Engineer: The target is an actinomycete adenylate kinase: MIYLIGGPPRVGKSTLAWMLLDRAGLPGCPTDALVSMLQRAAPEHGVRHGTHPDKAVPAQPFLIEFIRASAEALDDSDPEDGYVIEGDIVTPAAATAAAGLGLPLASVFLGNAKLTPEHLRTAPDWLEGADDTTYREIATWVRDQSTALREACAVSGHVYIELGTGDTQGLERAYSTLVEWT

The starting design is a 67-residue minibinder: SETLPLVVLFVKVQILLAYFRRESRRGGFSSEAQELFEEIVEAFENNHDLDEVYELMQEFLERFLKR

Predicted starting complex, target first:
Amino acid sequence: MIYLIGGPPRVGKSTLAWMLLDRAGLPGCPTDALVSMLQRAAPEHGVRHGTHPDKAVPAQPFLIEFIRASAEALDDSDPEDGYVIEGDIVTPAAATAAAGLGLPLASVFLGNAKLTPEHLRTAPDWLEGADDTTYREIATWVRDQSTALREACAVSGHVYIELGTGDTQGLERAYSTLVEWT
Amino acid sequence: SETLPLVVLFVKVQILLAYFRRESRRGGFSSEAQELFEEIVEAFENNHDLDEVYELMQEFLERFLKR
């Protein structure tokens, strides 16, 4: 099974990926690793890090191949057969396209439509040392992307889970959605 | 076209690395295996050619993980 976790930055994707590794033994890869590789080795495709609206569009063919190759690689590897792919380029459109290839997929999409700059400051992570304007812009970006993602999931039939700060119940629902996938 | 084969090679490396890290965390490696694993991690993190990293991973599988 390939497990897909989508959503904008700072909404709990890496925490959910960690829960899958710790509790279910499911290893994984952030799509940031794929973006970094493509940005370095094949920059002509325009796949790059950032908070820009069209980030996922140029990445989609490479993400689909990443998912397909991951599913193929698991057939011969281990009785604990599963792999987690998480990132902000994992969109509902990409999940629908991958499912159309007949791949064994489970997916969940996370958002936080109420994220504040103050919340980002409590765990700066890659925002450490940024100014107040940057924190506000990232918080606004995450809220706007979360709202758009919720609507995209509603239209496409994908599971969206709104995660507020410290929402352990929401994370447990996301975990159960993936590991209980039928 | 040349980029899609690179993505496939990247996937092979990433999946093996993820499984090696899980097994290392579980304490499943002898001292000898741990040394080669750390060499693989260093080669990957220093942006060595993916074919070179994959070759080291195949050596690891043959020497320490018989299937």

Where do they meet?

Analyst: The binder's first helix lies across a largely hydrophobic target surface, running from Phe62, Leu34, Met37 and Phe66 toward Tyr83 and Pro27, with acidic residues beyond. Structures and binding outcomes alike are computed here, not measured.

Engineer: Is binder variant Val7Met/Val8Lys predicted to improve on the parent sequence, our best design so far?

Analyst: No, it is a step backward. Met7 keeps valine's partners, including target Phe62 and Phe66, but Lys8 leaves target Glu65 despite their opposite charges. Binder Leu4 also loses its packing.

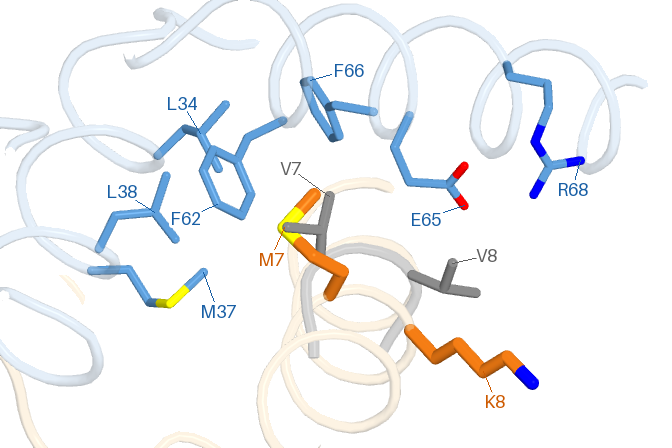
Val7Met/Val8Lys near target Phe62, Glu65 and Phe66, with old side chains gray, new ones orange and target residues blue. Here and below, any dashes link polar atoms that lie close in one sampled model; the text goes by what most predictions agree on, which may be fewer bonds.

Engineer: Would you expect Leu4Met/Phe10Val/Arg67Gln to destabilise the complex?

Analyst: Yes, that is the prediction. Met4 adds target Pro61 and position 67 has no steady contact either way, but Val10 loses target Ala33 and Leu34. Valine may be too short for this hydrophobic patch.

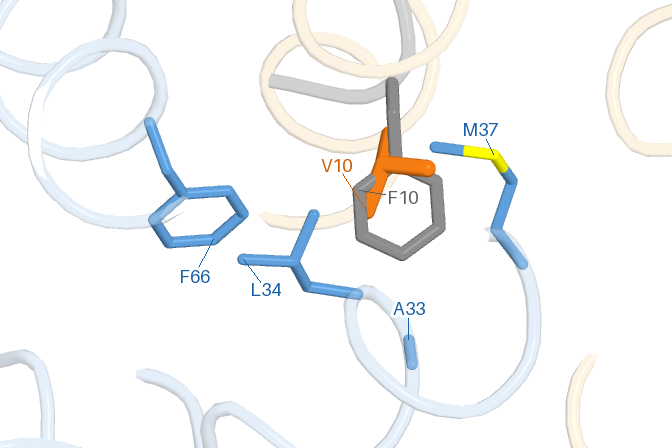
Phe10Val beside target Ala33, Leu34, Met37 and Phe66.

Engineer: Suppose we swap in Leu6Gln/Phe10Tyr/Arg26Ala. Is that an upgrade?

Analyst: No, a large predicted downgrade, with no reliable placement on the target. Binder positions 6 and 10, which both rest on target Met37, become more polar, and Ala26 cannot keep arginine's salt bridge to target Glu80. Any of these could matter.

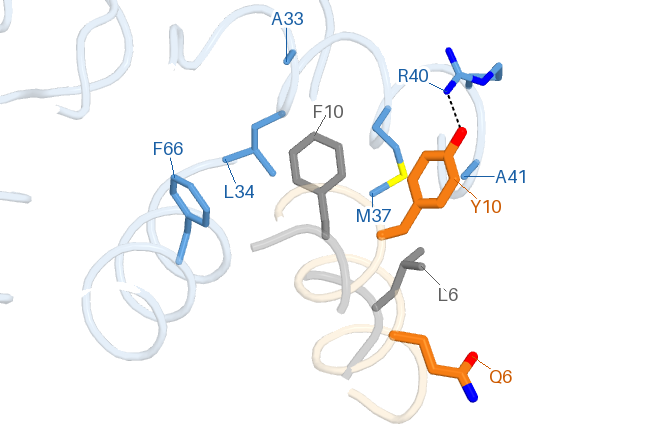
Phe10Tyr and Leu6Gln near target Leu34, Met37 and Phe66.

Engineer: Is binding worse or better with Leu4Met/Gly28Asn?

Analyst: Better, as modelled, and this becomes the parent sequence. Met4 keeps target Phe62 and Glu65 and extends to Pro61, plausibly through its longer, flexible side chain. Binder loop position 28 stays off the target, though an indirect contribution is possible.

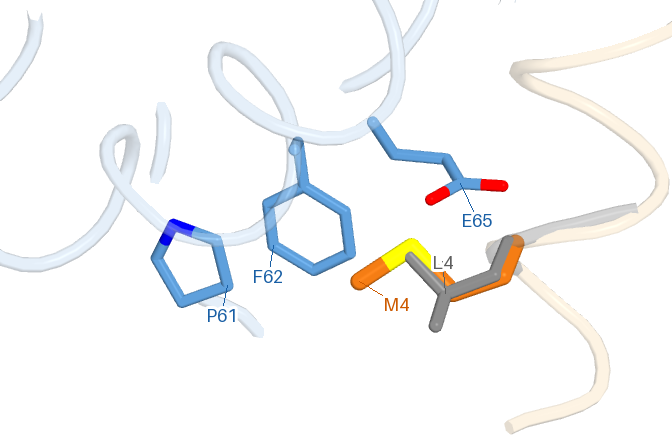
Leu4Met beside target Pro61, Phe62 and Glu65.

Engineer: Would you expect Glu2Arg/Asn47Gly to loosen the binder's hold?

Analyst: No, the predicted hold is about the same, so the parent sequence stays. Position 2 has no steady contact before or after, and Gly47 gives up only a glancing touch on target Arg40.

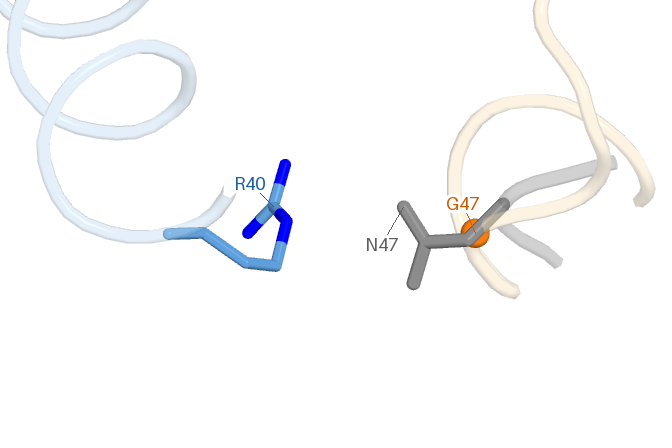
Asn47Gly near target Arg40.

Engineer: Does Tyr19Met/Arg67Gln favour binding or disfavour it?

Analyst: The prediction disfavours it. Tyr19 lies against target Pro27 and hydrogen-bonds to the backbone of Glu80 and Gly82; Met19, lacking ring and hydroxyl, does neither. Binder Arg22 and Arg26 lose their salt bridges to Glu80 too, while Gln67 sheds only a faint contact with target Ala73.

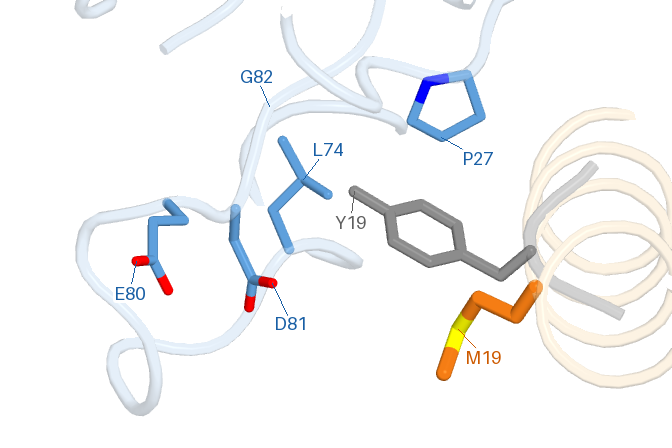
Tyr19Met near target Pro27, Glu80 and Gly82.

Engineer: Is Thr3Ser/Ala18Met/Tyr19Lys a predicted improvement?

Analyst: No, a long step backward. Ser3 keeps the hydrogen bond to target His45 but loses the packing against it. Met18 still meets target Pro27, whereas Lys19 loses all of tyrosine's contacts, again suggesting that a ring suits that position.

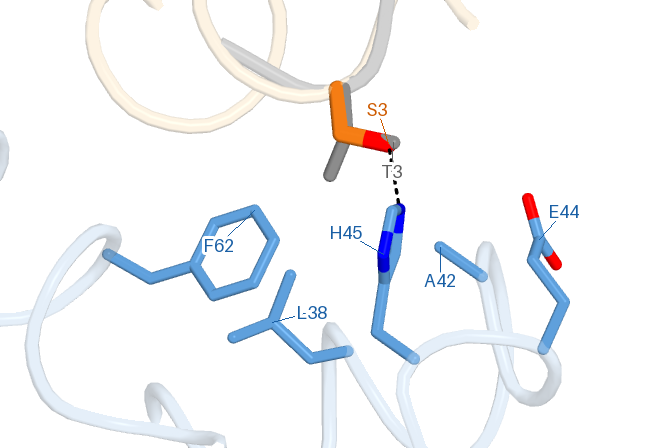
Thr3Ser beside target His45 and Phe62.

Engineer: Would Phe10Val/Ile15Gln/Ala18His destabilise the complex?

Analyst: Yes, severely, in the prediction, and no dependable binding arrangement emerges. Besides shrinking position 10, it puts polar glutamine where isoleucine meets target Ala73 and Tyr83, and bulkier histidine where alanine meets target Pro27. Their effects cannot be separated.

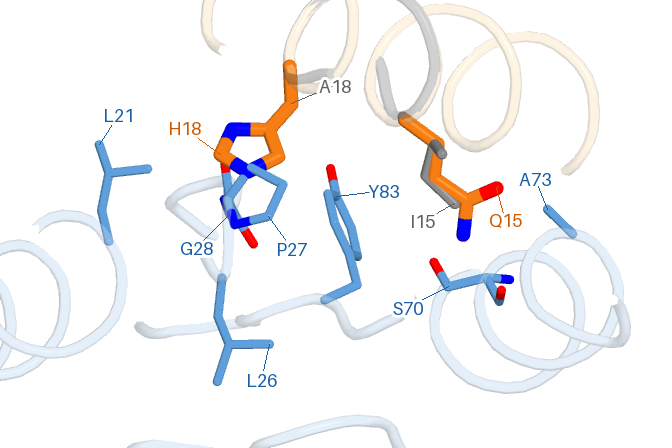
Ala18His and Ile15Gln near target Pro27, Ala73 and Tyr83, overlaid on the earlier design's pose.

Engineer: Would swapping in Val11Ala/Tyr19Trp/Asn47Gly be an upgrade?

Analyst: Yes, a predicted upgrade, and all three edits enter the parent sequence. Ala11 keeps target Phe66 and Ala69 but drops Ser70, and binder Gln14 gains Phe66. Trp19 only grazes target Pro27, without tyrosine's hydrogen bonds, and Gly47 leaves target Arg40. The contacts don't readily explain the gain, though a smaller residue 11 may let the helix settle.

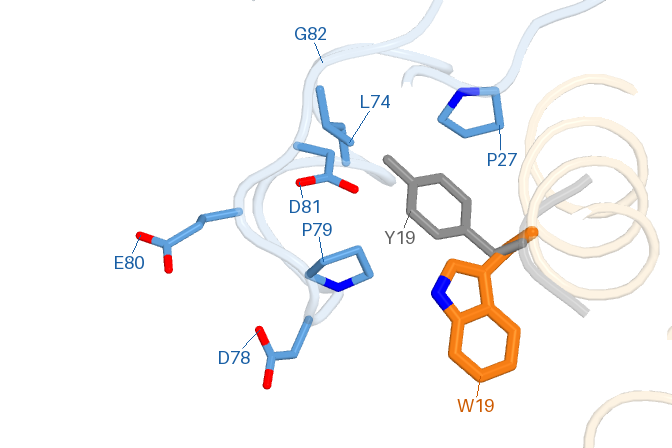
Tyr19Trp near target Pro27, Glu80 and Asp81.

Engineer: Is binding worse or better with Leu6Met/Phe10Leu/Ile15Phe?

Analyst: Far worse by prediction, with no trustworthy docked structure. The residues facing target Met37 and Phe66 stay hydrophobic, as does position 15, so shape is the likelier problem. Phe15 might crowd target Ala73, Leu74 and Tyr83, where isoleucine fits, but no edit is isolated.

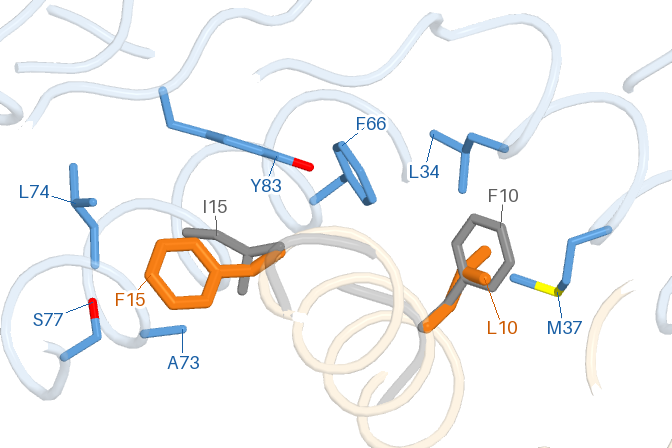
Ile15Phe and Phe10Leu near target Met37, Phe66 and Tyr83, overlaid on the earlier design's pose.

Engineer: Would Val7Met/Arg22Met loosen the hold?

Analyst: Yes, it is expected to loosen greatly. Met7 reaches target Leu34, Met37 and Leu38 but leaves Phe66. Met22 stays against target Leu21, yet loses arginine's hydrogen bond to the backbone of target Gly25. Extra hydrophobic contact need not mean a better fit.

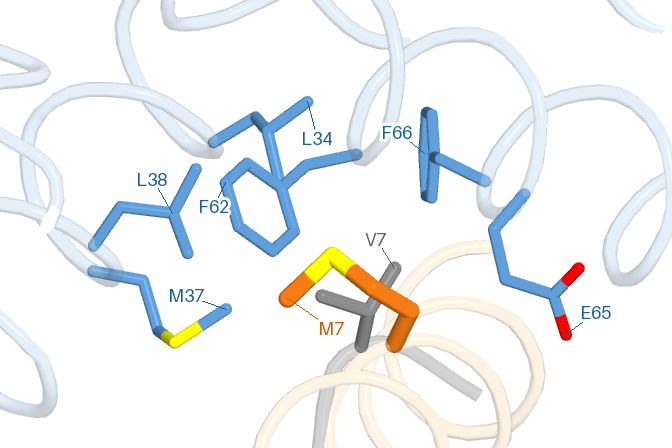
Val7Met among target Leu34, Met37, Leu38, Phe62 and Phe66.

Engineer: Does Thr3Pro/Phe10Lys/Arg25Met favour binding?

Analyst: It strongly disfavours predicted binding, leaving the binder's position uncertain. Lys10 would bring a charge into the patch around target Leu34 and Phe66, which is probably costly. Pro3 also removes the hydroxyl that can bond to target His45, and Met25 replaces an arginine resting on target Trp18.

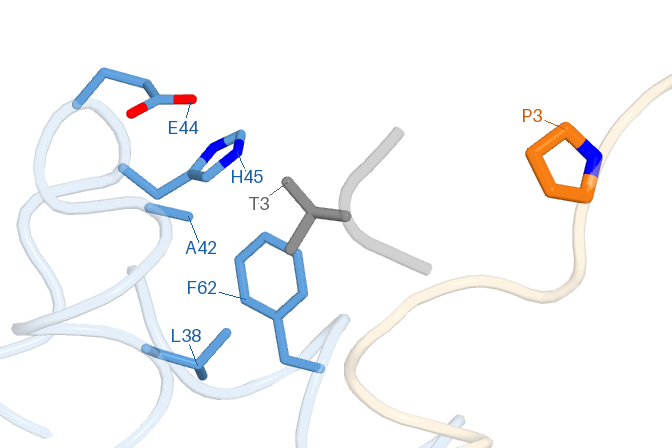
Thr3Pro near target His45 and Phe62, overlaid on the earlier design's pose.

Engineer: Is Ile15Ala/Ala18Leu/Arg25Val predicted to improve on the parent sequence?

Analyst: No, it falls back. Ala15 keeps target Tyr83 and meets Ser70, but loses Ala73 and Leu74, while Val25 leaves target Trp18. Leu18 goes from alanine's light touches to packing against target Cys29 and Tyr83, apparently too little compensation.

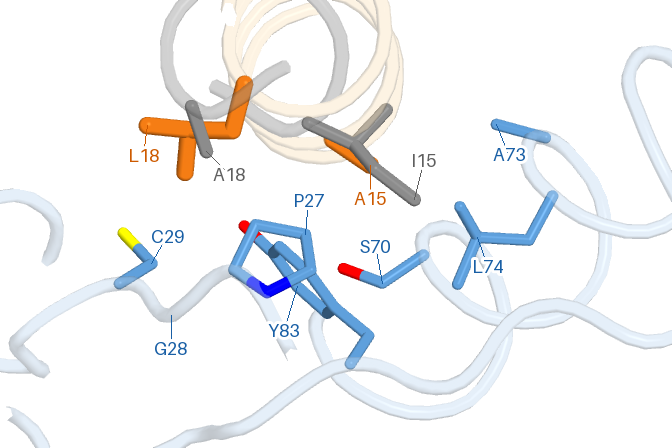
Ile15Ala and Ala18Leu near target Cys29, Ala73, Leu74 and Tyr83.

Engineer: Would you expect Val7Ala/Val8Leu/Phe10Tyr to destabilise the complex?

Analyst: Yes, the computed loss is large, and no convincing bound arrangement remains. Ala7 offers less surface to target Phe62 and Phe66, Leu8 adds bulk by target Glu65 and Ala69, and Tyr10 brings a hydroxyl to hydrophobic surroundings. Each is a possible cause.

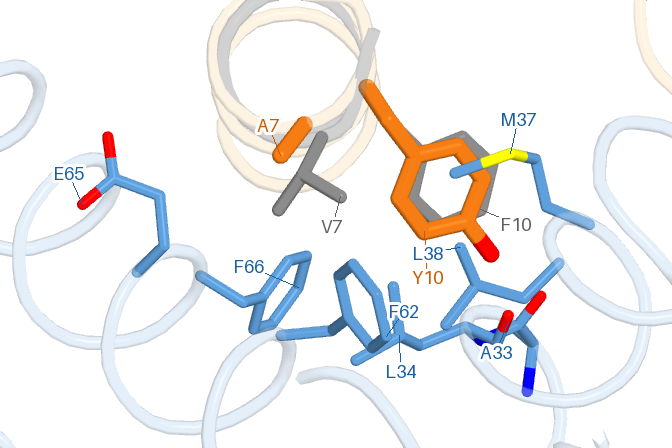
Val7Ala and Phe10Tyr near target Leu34, Phe62 and Phe66, overlaid on the earlier design's pose.

Engineer: Suppose we use Ala11Ile/Arg25Tyr. Is that an upgrade?

Analyst: No, a steep predicted downgrade. Ile11 adds target Glu65, and Tyr25 trades target Trp18 for a hydrogen bond to Asp22. However, binder Met4, Val7 and Val8 lose target Pro61, Phe66 and Ala69 respectively, as if bulk at position 11 displaces the helix.

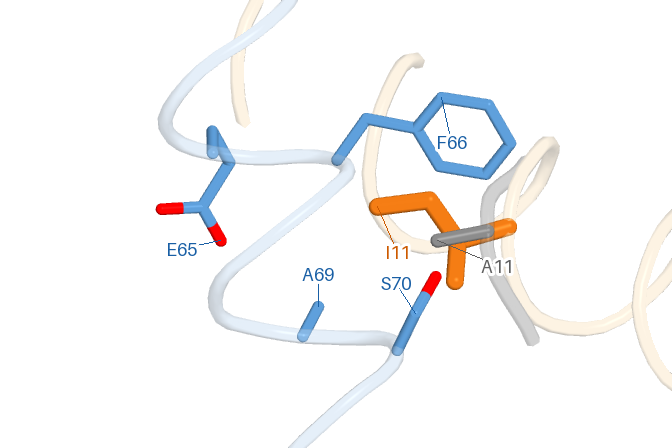
Ala11Ile beside target Glu65, Phe66, Ala69 and Ser70.

Engineer: Is binding worse or better with Phe10Leu/Ile15Leu/Leu56Ala?

Analyst: Better, as predicted, so these edits are kept. Leu10 gives up target Ala33 but holds Leu34, Met37 and Phe66. Leu15 retains isoleucine's packing, and its backbone gains a hydrogen bond to target Tyr83. Binder Gln14 gains hydrogen bonds to Tyr83 and the backbone of target Pro30, although binder Thr3 leaves target His45. Position 56 stays off the interface. Leu10 also appears in the unfavourable candidate with Met6 and Phe15, so its accompanying edits evidently matter.

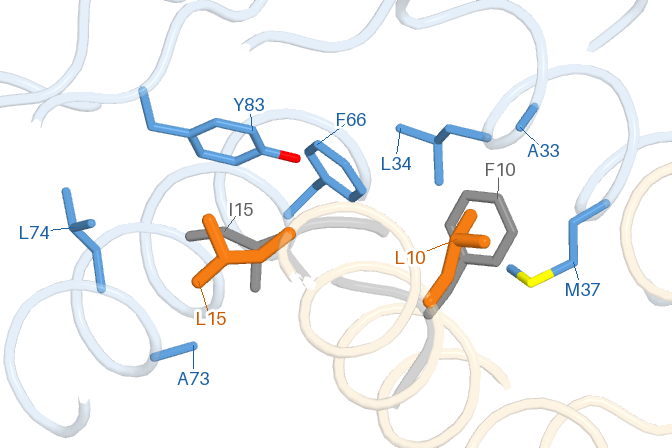
Phe10Leu and Ile15Leu near target Leu34, Met37, Phe66, Leu74 and Tyr83.

Engineer: Which design comes out best overall?

Analyst: That last candidate, with a confidently modelled interface and far better predicted binding than the start: SETMPLVVLLAKVQLLLAWFRRESRRGNFSSEAQELFEEIVEAFENGHDLDEVYEAMQEFLERFLKR

It carries Leu4Met/Phe10Leu/Val11Ala/Ile15Leu/Tyr19Trp/Gly28Asn/Asn47Gly/Leu56Ala.

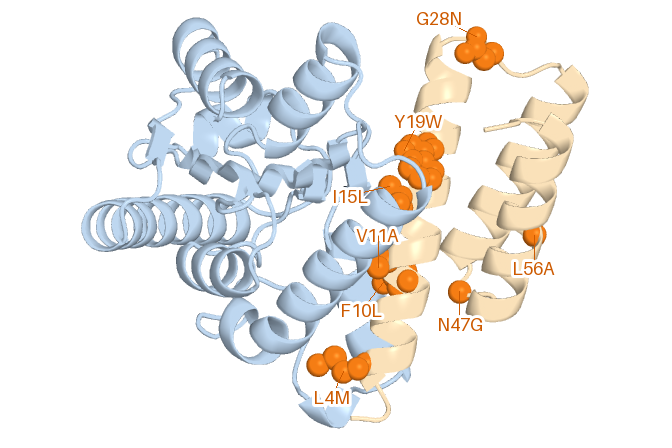
The final complex, with the target pale blue, the binder pale orange and side chains that differ from the start as orange spheres.

Engineer: What does this target want from a binder?

Analyst: The predictions favour a helix with a closely fitted hydrophobic face. Binder Met4 and Val7 cover target Phe62, Leu6 and Leu10 cover Met37, small Ala11 sits against Phe66 and Ala69, and Leu15 meets Ala73, Leu74 and Tyr83.

Further along, they favour binder Gln14 for hydrogen bonding, a small residue at 18 and an aromatic at 19. In the final model, binder Trp19 rests on target Pro27 and bonds to Asp81, while binder Arg22 and Arg25 form salt bridges with target Asp81 and Asp22.

They argue against polar or charged groups at 6, 10 and 15, shrinking 10 to valine, resizing 7, enlarging 11, 15 or 18, and replacing those arginines. Because the edits come in groups, each single-position preference remains an inference.